# Shaping a minibinder against TfoX

The target is the competence protein TfoX from Thalassobaculum, or possibly one domain of it. Its site is a patch of strands and loops rich in aromatic and methionine side chains, bordered by arginines and a lysine.

Target sequence: MARAPKTPPIPPDARAVLGRFETRGPVRSRPMFGGHGVWCDDRFVAIVFRGVLYLKVDGETRPLFEAAGCSPFRMSADRPSRLAFYTLPAGVNAGSDDLEPWLDRALDAAST

Starting binder, 74 residues: NEMEELLEQLLNAKDQEEAMELMFQLYDEFGEEFKRKMKELLKGGENNPHYRKFKELFNPDKFDDFIEFFEEEQ

Co-folded model of the target and the binder:
């Protein structure tokens, strides 16, 4: 091996959240277009990009993420969002009791 | 068709951020079909203008990661 990773590693806090997906099925991640893609039970449920975790949404779940104050994924600040991926609500992390519904919503969105 | 329209945008992307966003979108919407099509579009290596464009668009380390994604089997 010997070479440094080309894509920065998933930060520990994001990795801990992604670990909570394991109860729902096998989780894998890999470098993907400058970030990481994350699959649970072969569903594309999340992106980690520039140290930030984003969860998949669809037409039914997007309003829930927006109402909670979550931010849409943007490749850069000066581009409109093209992707159906949003941050977790502020304060929701791997230690939060209310994390599980957000993970379930990502899985539901990824099945479509 | 929609995938071909997005692929045309990707092949004409003007910077790496536009290209990366389109790749995320294409993968999210079309999955392994996008990977197969992209592998075909990039074949021939340095003799292929599309390959050379993406090599110039990405720095060398990111370009290697980019190629590896499309060469992997699922």
């Amino acid at each position: 091996m010997a070479r440094a990773p080309k894509t920065p590693p998933i930060p520990p806090d994001a990795r801990a959240v992604l670990g909570r997906f394991e109860t729902r099925g096998p989780v894998r991640s890999r470098p993907m277009f400058g970030g990481h893609g994350v699959w649970c039970d072969d569903r594309f449920v999340a992106i980690v990009f520039r140290g930030v975790l984003y969860l998949k949404v669809d037409g039914e779940t997007r309003p829930l993420f927006e109402a909670a104050g979550c931010s849409p994924f943007r490749m850069s600040a000066d581009r409109p969002s093209r992707l159906a991926f949003y941050t977790l609500p502020a304060g929701v992390n791997a230690g939060s009791d209310d994390l599980e519904p957000w993970l379930d919503r990502a899985l539901d969105a990824a099945s479509t | 068709n929609e995938m071909e329209e997005l692929l045309e945008q990707l092949l004409n992307a003007k910077d790496q951020e536009e290209a990366m966003e389109l790749m995320f979108q294409l993968y999210d919407e079309f999955g392994e079909e996008f990977k197969r099509k992209m592998k075909e579009l990039l074949k021939g290596g340095e003799n292929n203008p599309h390959y050379r464009k993406f090599k110039e668009l990405f720095n060398p380390d990111k370009f290697d990661d980019f190629i590896e994604f499309f060469e992997e089997e699922q």

All structures and binding outcomes here come from prediction rather than experiment. The binder meets the site mainly through helices 2 and 5. Each variant is built on, and compared with, the best design so far, called the parent.

## 1. Binder positions 21 and 69

The first variant changes glutamate 21 to proline and phenylalanine 69 to tyrosine. Glu21 rests against target Met75, and Phe69 against target Arg30, Met32 and Phe33.

Predicted affinity falls sharply. The binder shifts: Pro21 meets target Phe73 and Arg74, helix 2 loses its packing on Met75, and Tyr69 keeps only Phe33. Proline may distort the helix, though the tyrosine could also contribute.

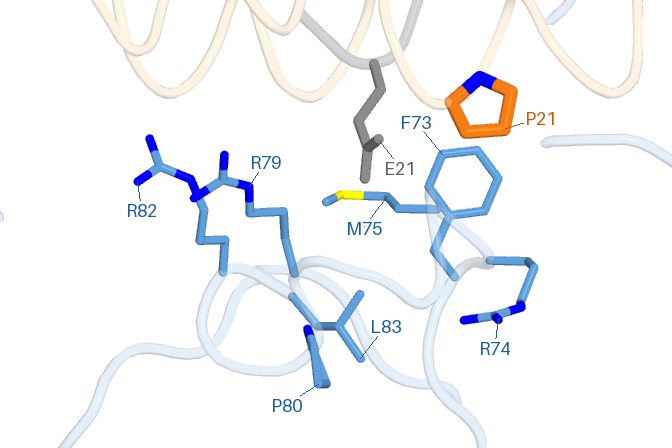
Glutamate 21 to proline near target Phe73, Arg74 and Met75, with the old side chain gray, the new one orange and target residues blue. Each close-up shows one of several predicted models, with close polar atoms joined by dashes; a bond that most other predictions lack is treated as absent in the text.

## 2. Binder positions 18 and 72

Glutamate 18 and glutamate 72 both change to serine. The former grazes target Arg79; the latter forms a salt bridge with target Arg30.

The variant ranks about level, and the parent stays. Each serine hydrogen-bonds to the corresponding arginine, suggesting that neutral polar partners can serve at these edges.

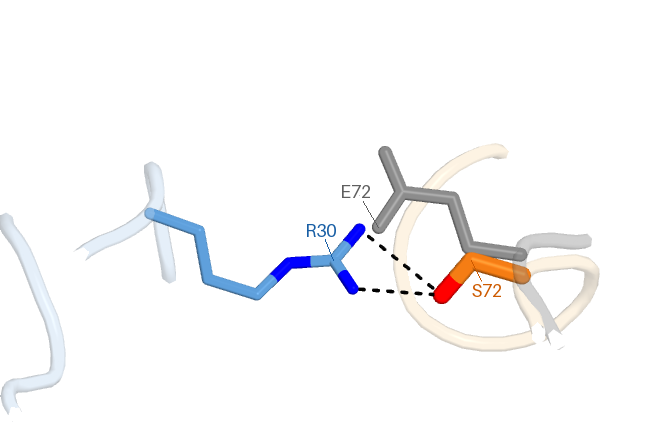
Glutamate 72 to serine beside target Arg30.

## 3. Binder positions 34 and 64

Here the changes are phenylalanine 34 to glutamate and aspartate 64 to alanine. Phe34, in helix 3, only brushes target Phe33, and Asp64 has no lasting target contact.

This design ranks far worse, and the complex cannot be placed with confidence. The old contacts do not explain this. Possibly Phe34 supports the binder's own core, where a charge would be costly.

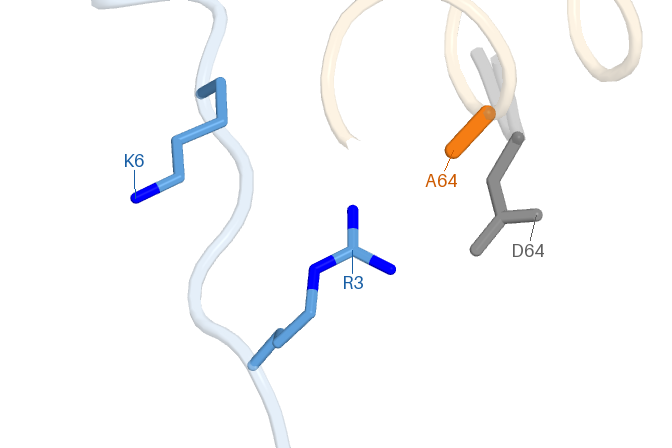
Aspartate 64 to alanine, with target Arg3 and Lys6.

## 4. Binder positions 18, 23 and 28

This variant changes glutamate 18 to tryptophan, methionine 23 to aspartate and aspartate 28 to glycine. Glu18 skims target Arg79, and Met23 lies against target Phe33. Asp28 pairs with target Lys56 while touching Phe44 and Phe85.

Predicted affinity drops steeply. Trp18 lies along target Arg79 and Arg82, but Gly28 cannot pair with Lys56, and binder Tyr27 loses its hydrogen bond to target Trp39. Asp23 puts a charge against the Phe33 ring. The lost pairing and misplaced charge are both plausible causes.

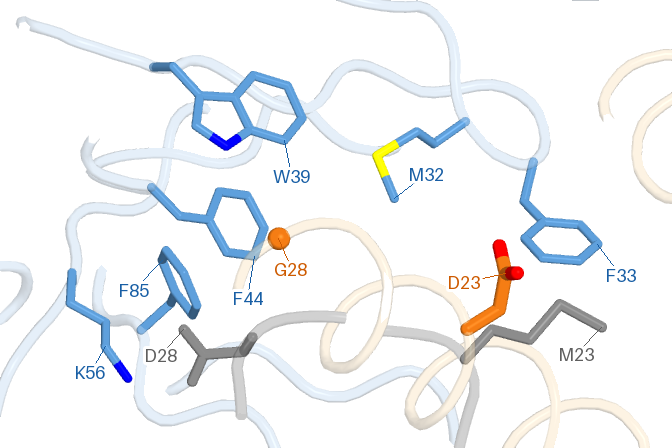
Aspartate 28 to glycine and methionine 23 to aspartate, with target Phe33, Phe44, Lys56 and Phe85.

## 5. Binder positions 6 and 21

Leucine 6, at the fringe of target Arg82, changes to lysine. So does glutamate 21, which contacts target Met75.

The result ranks worse. Lys21 reaches target Phe49, Phe73, Met75 and the Arg74 backbone, but binder Glu17, Met20 and Phe24 all leave Met75. Lys6 sits near Arg82 and probably repels it.

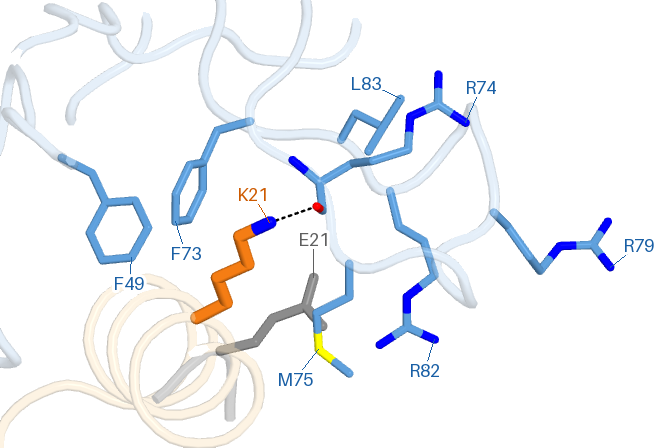
Glutamate 21 to lysine among target Phe49, Phe73, Arg74 and Met75.

## 6. Binder positions 21, 24 and 68

The changes are glutamate 21 to glycine, phenylalanine 24 to tyrosine and glutamate 68 to aspartate. Glu21 touches target Met75, and Glu68 hardly reaches target Arg30. Phe24 fills a pocket lined by target Met32, Phe33, Ile47, Phe49, Met75 and Leu83.

Predicted affinity holds steady, so the parent is kept. Tyr24 preserves the packing and hydrogen-bonds to the target backbone at Met32, Phe33 and Gly35. Gly21 and Asp68 make little contact. The new bonds may merely repay the cost of burying a hydroxyl, or offset the glycine.

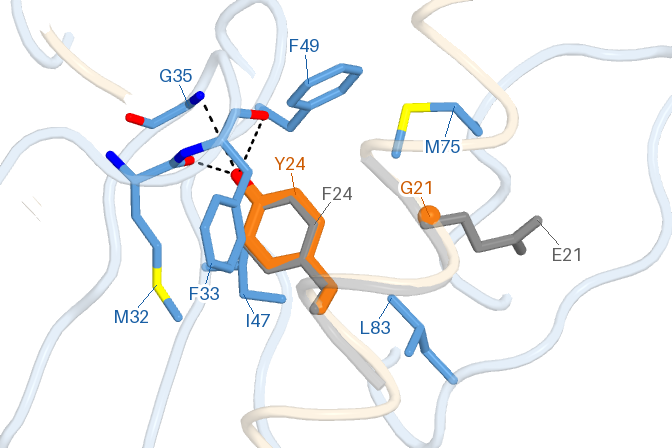
Phenylalanine 24 to tyrosine and glutamate 21 to glycine, with target Met32, Phe33, Gly35 and Met75.

## 7. Binder positions 9 and 23

This variant changes glutamine 9 to glutamate and methionine 23 to leucine. Gln9 has no persistent target partner, while Met23 leans on target Phe33.

Predicted affinity rises, and both changes enter the new parent. Glu9 forms a salt bridge with target Arg82, and Leu23 keeps the Phe33 contact with a less flexible side chain. Either or both could account for the gain.

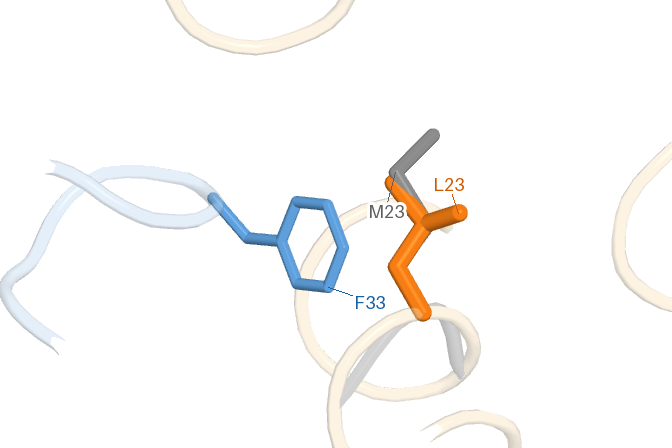
Methionine 23 to leucine beside target Phe33.

## 8. Binder positions 17, 24 and 64

Next come glutamate 17 to alanine, phenylalanine 24 to tyrosine and aspartate 64 to isoleucine. In this parent, Glu17 bridges target Arg50 and Arg79 and touches Met75, Phe24 occupies the pocket, and Asp64 pairs with target Arg3.

The ranking barely moves, and nothing is carried forward. Ala17 and Ile64 give up the salt bridges, while Tyr24 again bonds to the target backbone. Those bridges may be worth little, or the tyrosine may compensate.

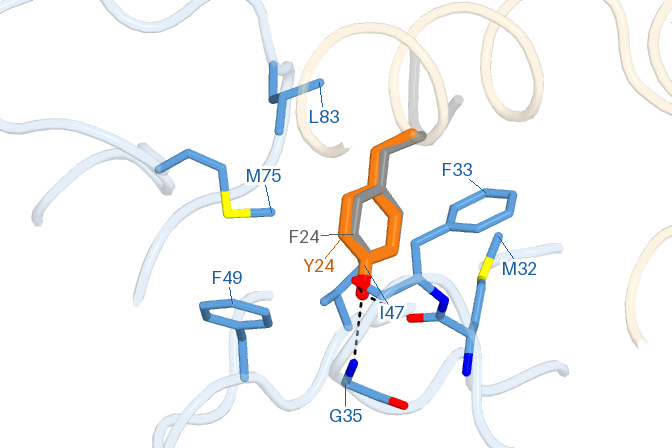
Phenylalanine 24 to tyrosine among target Met32, Phe33, Gly35 and Ile47.

## 9. Binder positions 20 and 62

The changes are methionine 20 to leucine and lysine 62 to arginine. Met20 contacts target Phe33 and Met75, and Lys62 contacts target Gly34.

Predicted affinity is essentially unchanged, leaving the parent in place. Both new residues keep the same partners, as might be expected of conservative replacements.

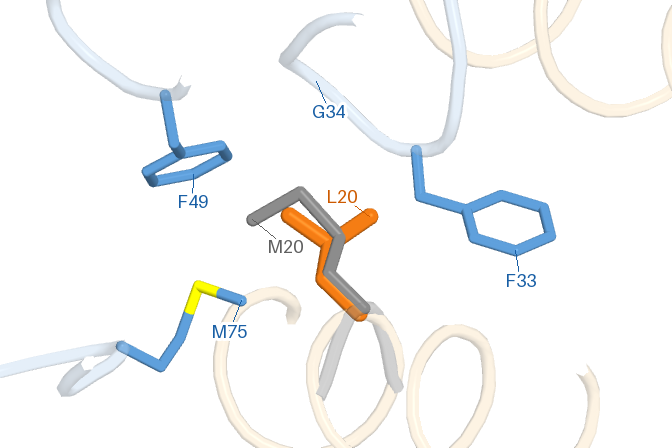
Methionine 20 to leucine, with target Phe33 and Met75.

## 10. Binder positions 9, 17 and 27

This design changes glutamate 9 to glutamine, glutamate 17 to aspartate and tyrosine 27 to alanine. Glu9 pairs with target Arg82, and Glu17 with target Arg50 and Arg79. Tyr27 packs against target Met32, Trp39 and Phe44 and hydrogen-bonds to Trp39.

It ranks far worse. Gln9 retains a hydrogen bond to Arg82, Asp17 loses its salt bridges, and Ala27 scarcely reaches the target. Since variant 8 tolerates losing the Glu17 bridges, the missing ring is the likeliest cause, though it is not tested alone.

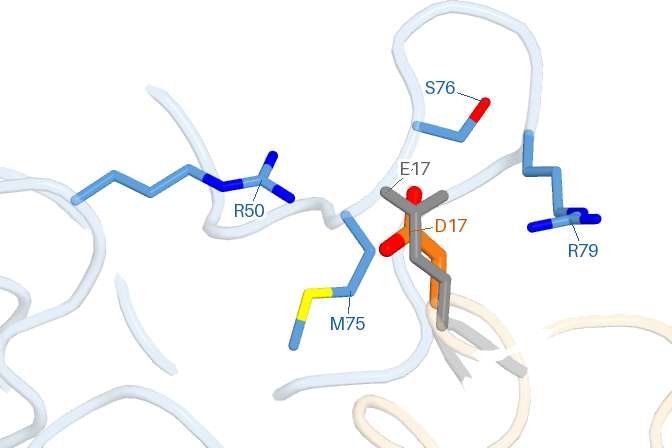
Glutamate 17 to aspartate, with target Arg50, Met75 and Arg79.

## 11. Binder positions 22 and 66

Here the changes are leucine 22 to phenylalanine and phenylalanine 66 to valine. The old residues lightly touch target Arg82 and Phe33, respectively.

Predicted affinity falls. Phe22 and Val66 now pack against those partners, but Arg82 loses its bonds to binder Glu9 and Gln25 and pairs with Glu21 instead. The new ring may disrupt this polar network, or the smaller valine may loosen the binder's core.

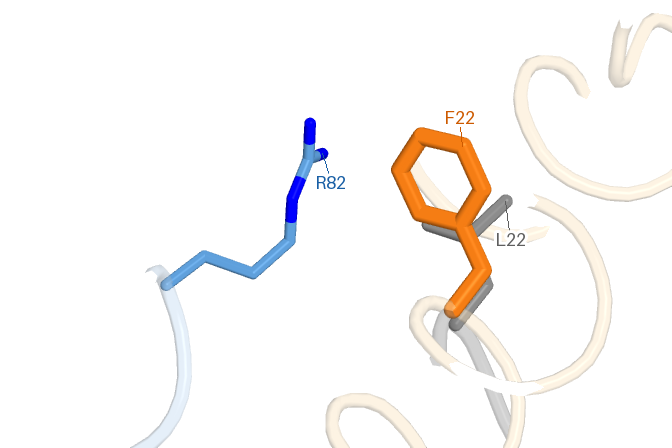
Leucine 22 to phenylalanine beside target Arg82.

## 12. Binder positions 66, 69 and 70

Helix 5 receives phenylalanine 66 to arginine, phenylalanine 69 to proline and phenylalanine 70 to methionine. Phe66 grazes target Phe33, Phe70 rests on it, and Phe69 spans target Arg30, Met32, Phe33 and Trp39.

The variant ranks far below the parent. The binder moves, all the changed residues lose nearly all target contact, and binder Phe24 leaves target Phe33, Phe49 and Met75. Stripping out the aromatic cluster while inserting a helix breaker probably undoes the packing around Phe33.

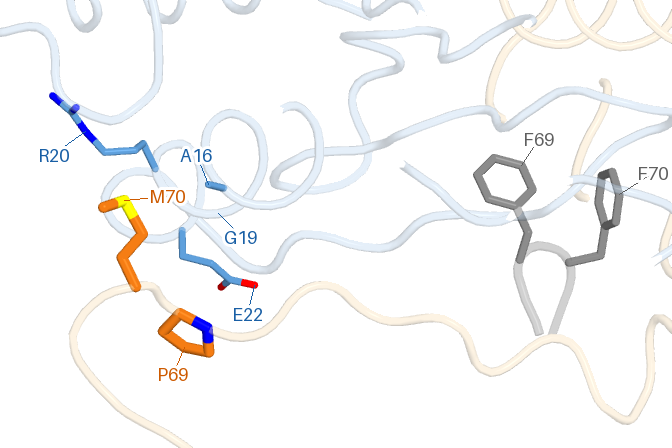
Phenylalanine 69 to proline and phenylalanine 70 to methionine, with the old binder overlaid on the new pose near target Ala16, Gly19, Arg20 and Glu22.

## 13. Binder positions 24 and 25

This variant changes phenylalanine 24 to histidine and glutamine 25 to methionine. Phe24 sits in the pocket, while Gln25 hydrogen-bonds to target Arg82 and touches Leu83.

A fall in predicted affinity follows. His24 keeps target Phe33, Ile47 and Leu83 but loses Met32, Phe49 and Met75. Met25 packs against Arg82 and Leu83 without the hydrogen bond. The smaller, more polar ring probably fills the pocket less well than phenylalanine or tyrosine.

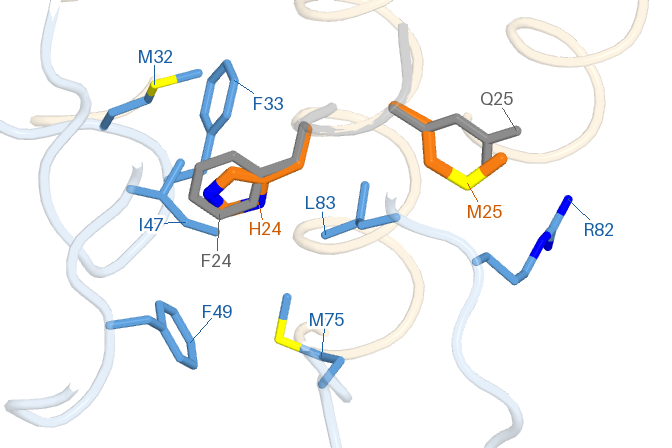
Phenylalanine 24 to histidine and glutamine 25 to methionine, with target Phe33, Ile47, Arg82 and Leu83.

## 14. Binder positions 35, 62 and 65

The changes are lysine 35 to valine, lysine 62 to arginine and aspartate 65 to glutamate. Lys35 has no stable target contact, Lys62 touches target Gly34, and Asp65 hydrogen-bonds to target Thr7.

This variant ranks better and becomes the parent. Arg62 now bonds to Thr7, Glu65 also reaches the Thr7 backbone, and binder Phe69 gains a backbone hydrogen bond with target Arg30. Val35 stays clear of the target. Arg62 brings no gain in variant 9, so it may need the longer glutamate nearby, although a contribution from Val35 is possible.

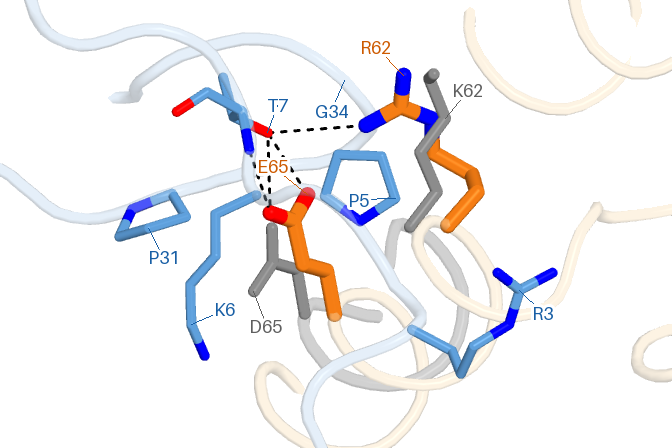
Aspartate 65 to glutamate and lysine 62 to arginine, with target Lys6, Thr7 and Gly34.

## 15. Binder positions 21, 23 and 27

Helix 2 receives glutamate 21 to tryptophan, leucine 23 to phenylalanine and tyrosine 27 to isoleucine. Glu21 contacts target Met75 and Arg82, and Leu23 contacts target Phe33. Tyr27 lies against target Met32, Phe44 and its hydrogen-bond partner Trp39.

Predicted affinity falls a long way, and the pose shifts. Trp21 meets target Met75, Arg79 and Leu83, Phe23 adds Met32, and Ile27 loses both Met32 and the hydrogen bond. Binder Phe24 slips off target Phe33 and Phe49, suggesting that the added bulk displaces the helix.

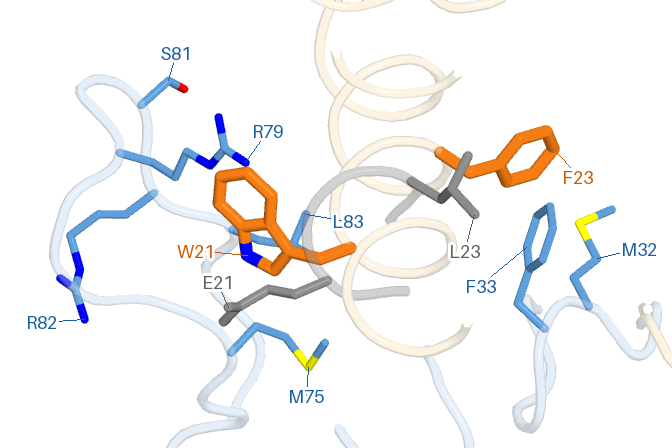
Glutamate 21 to tryptophan and leucine 23 to phenylalanine, with target Met32, Phe33, Met75 and Arg79.

## 16. Binder positions 6 and 23

This variant changes leucine 6 to arginine and leucine 23 to phenylalanine. Leu6 is just within reach of target Arg82, and Leu23 rests on target Phe33.

It ranks far worse. Arg6 finds no steady partner, while Phe23 contacts target Met32 and Phe33. The salt bridges from binder Glu9 to target Arg82 and from binder Glu17 to target Arg50 disappear. Phe23 may crowd the interface, or Arg6 may disturb the binder's fold.

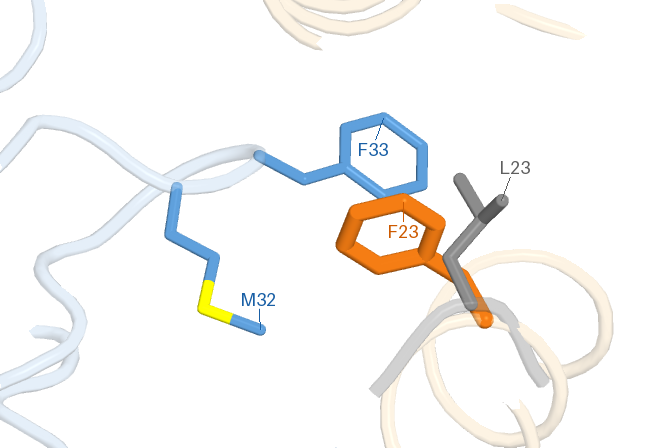
Leucine 23 to phenylalanine beside target Met32 and Phe33.

## What the predictions favor

The best design is variant 14, which ranks far better than the start and has a confidently predicted interface. It carries Glu9, Leu23, Val35, Arg62 and Glu65.

Final sequence: NEMEELLEELLNAKDQEEAMELLFQLYDEFGEEFVRKMKELLKGGENNPHYRKFKELFNPDRFDEFIEFFEEEQ

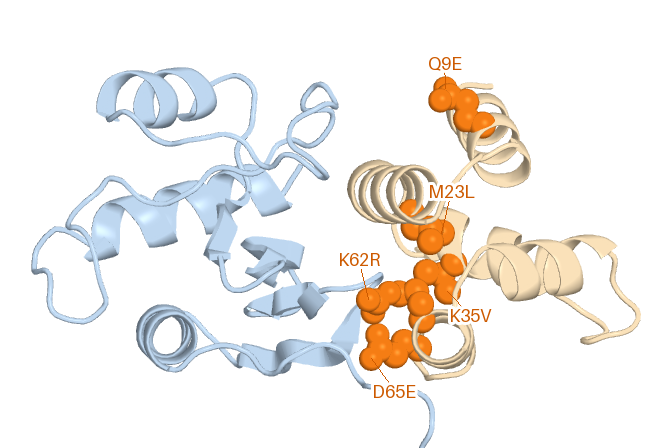
The final complex, with the target pale blue, the binder pale orange and side chains that differ from the start as orange spheres.

The predictions favor a hydrophobic center built around target Met32 and Phe33. Binder position 24 suits phenylalanine or tyrosine, position 27 a tyrosine bonded to target Trp39, and positions 69 and 70 phenylalanine. Medium-sized nonpolar side chains fit at 20 and 23.

Around the rim, they favor acidic or polar partners: binder Glu9 and Gln25 for target Arg82, binder Asp28 for target Lys56, and binder Arg62 with Glu65 for target Thr7. Binder positions 17 and 72 appear more forgiving.

Every variant has several changes, so individual effects remain inferences. With that caution, the predictions argue against proline in the contact helices, positive charge at binder position 6, lysine or tryptophan at 21, aspartate or phenylalanine at 23, and loss of the aromatic side chains at 27, 34 and 66.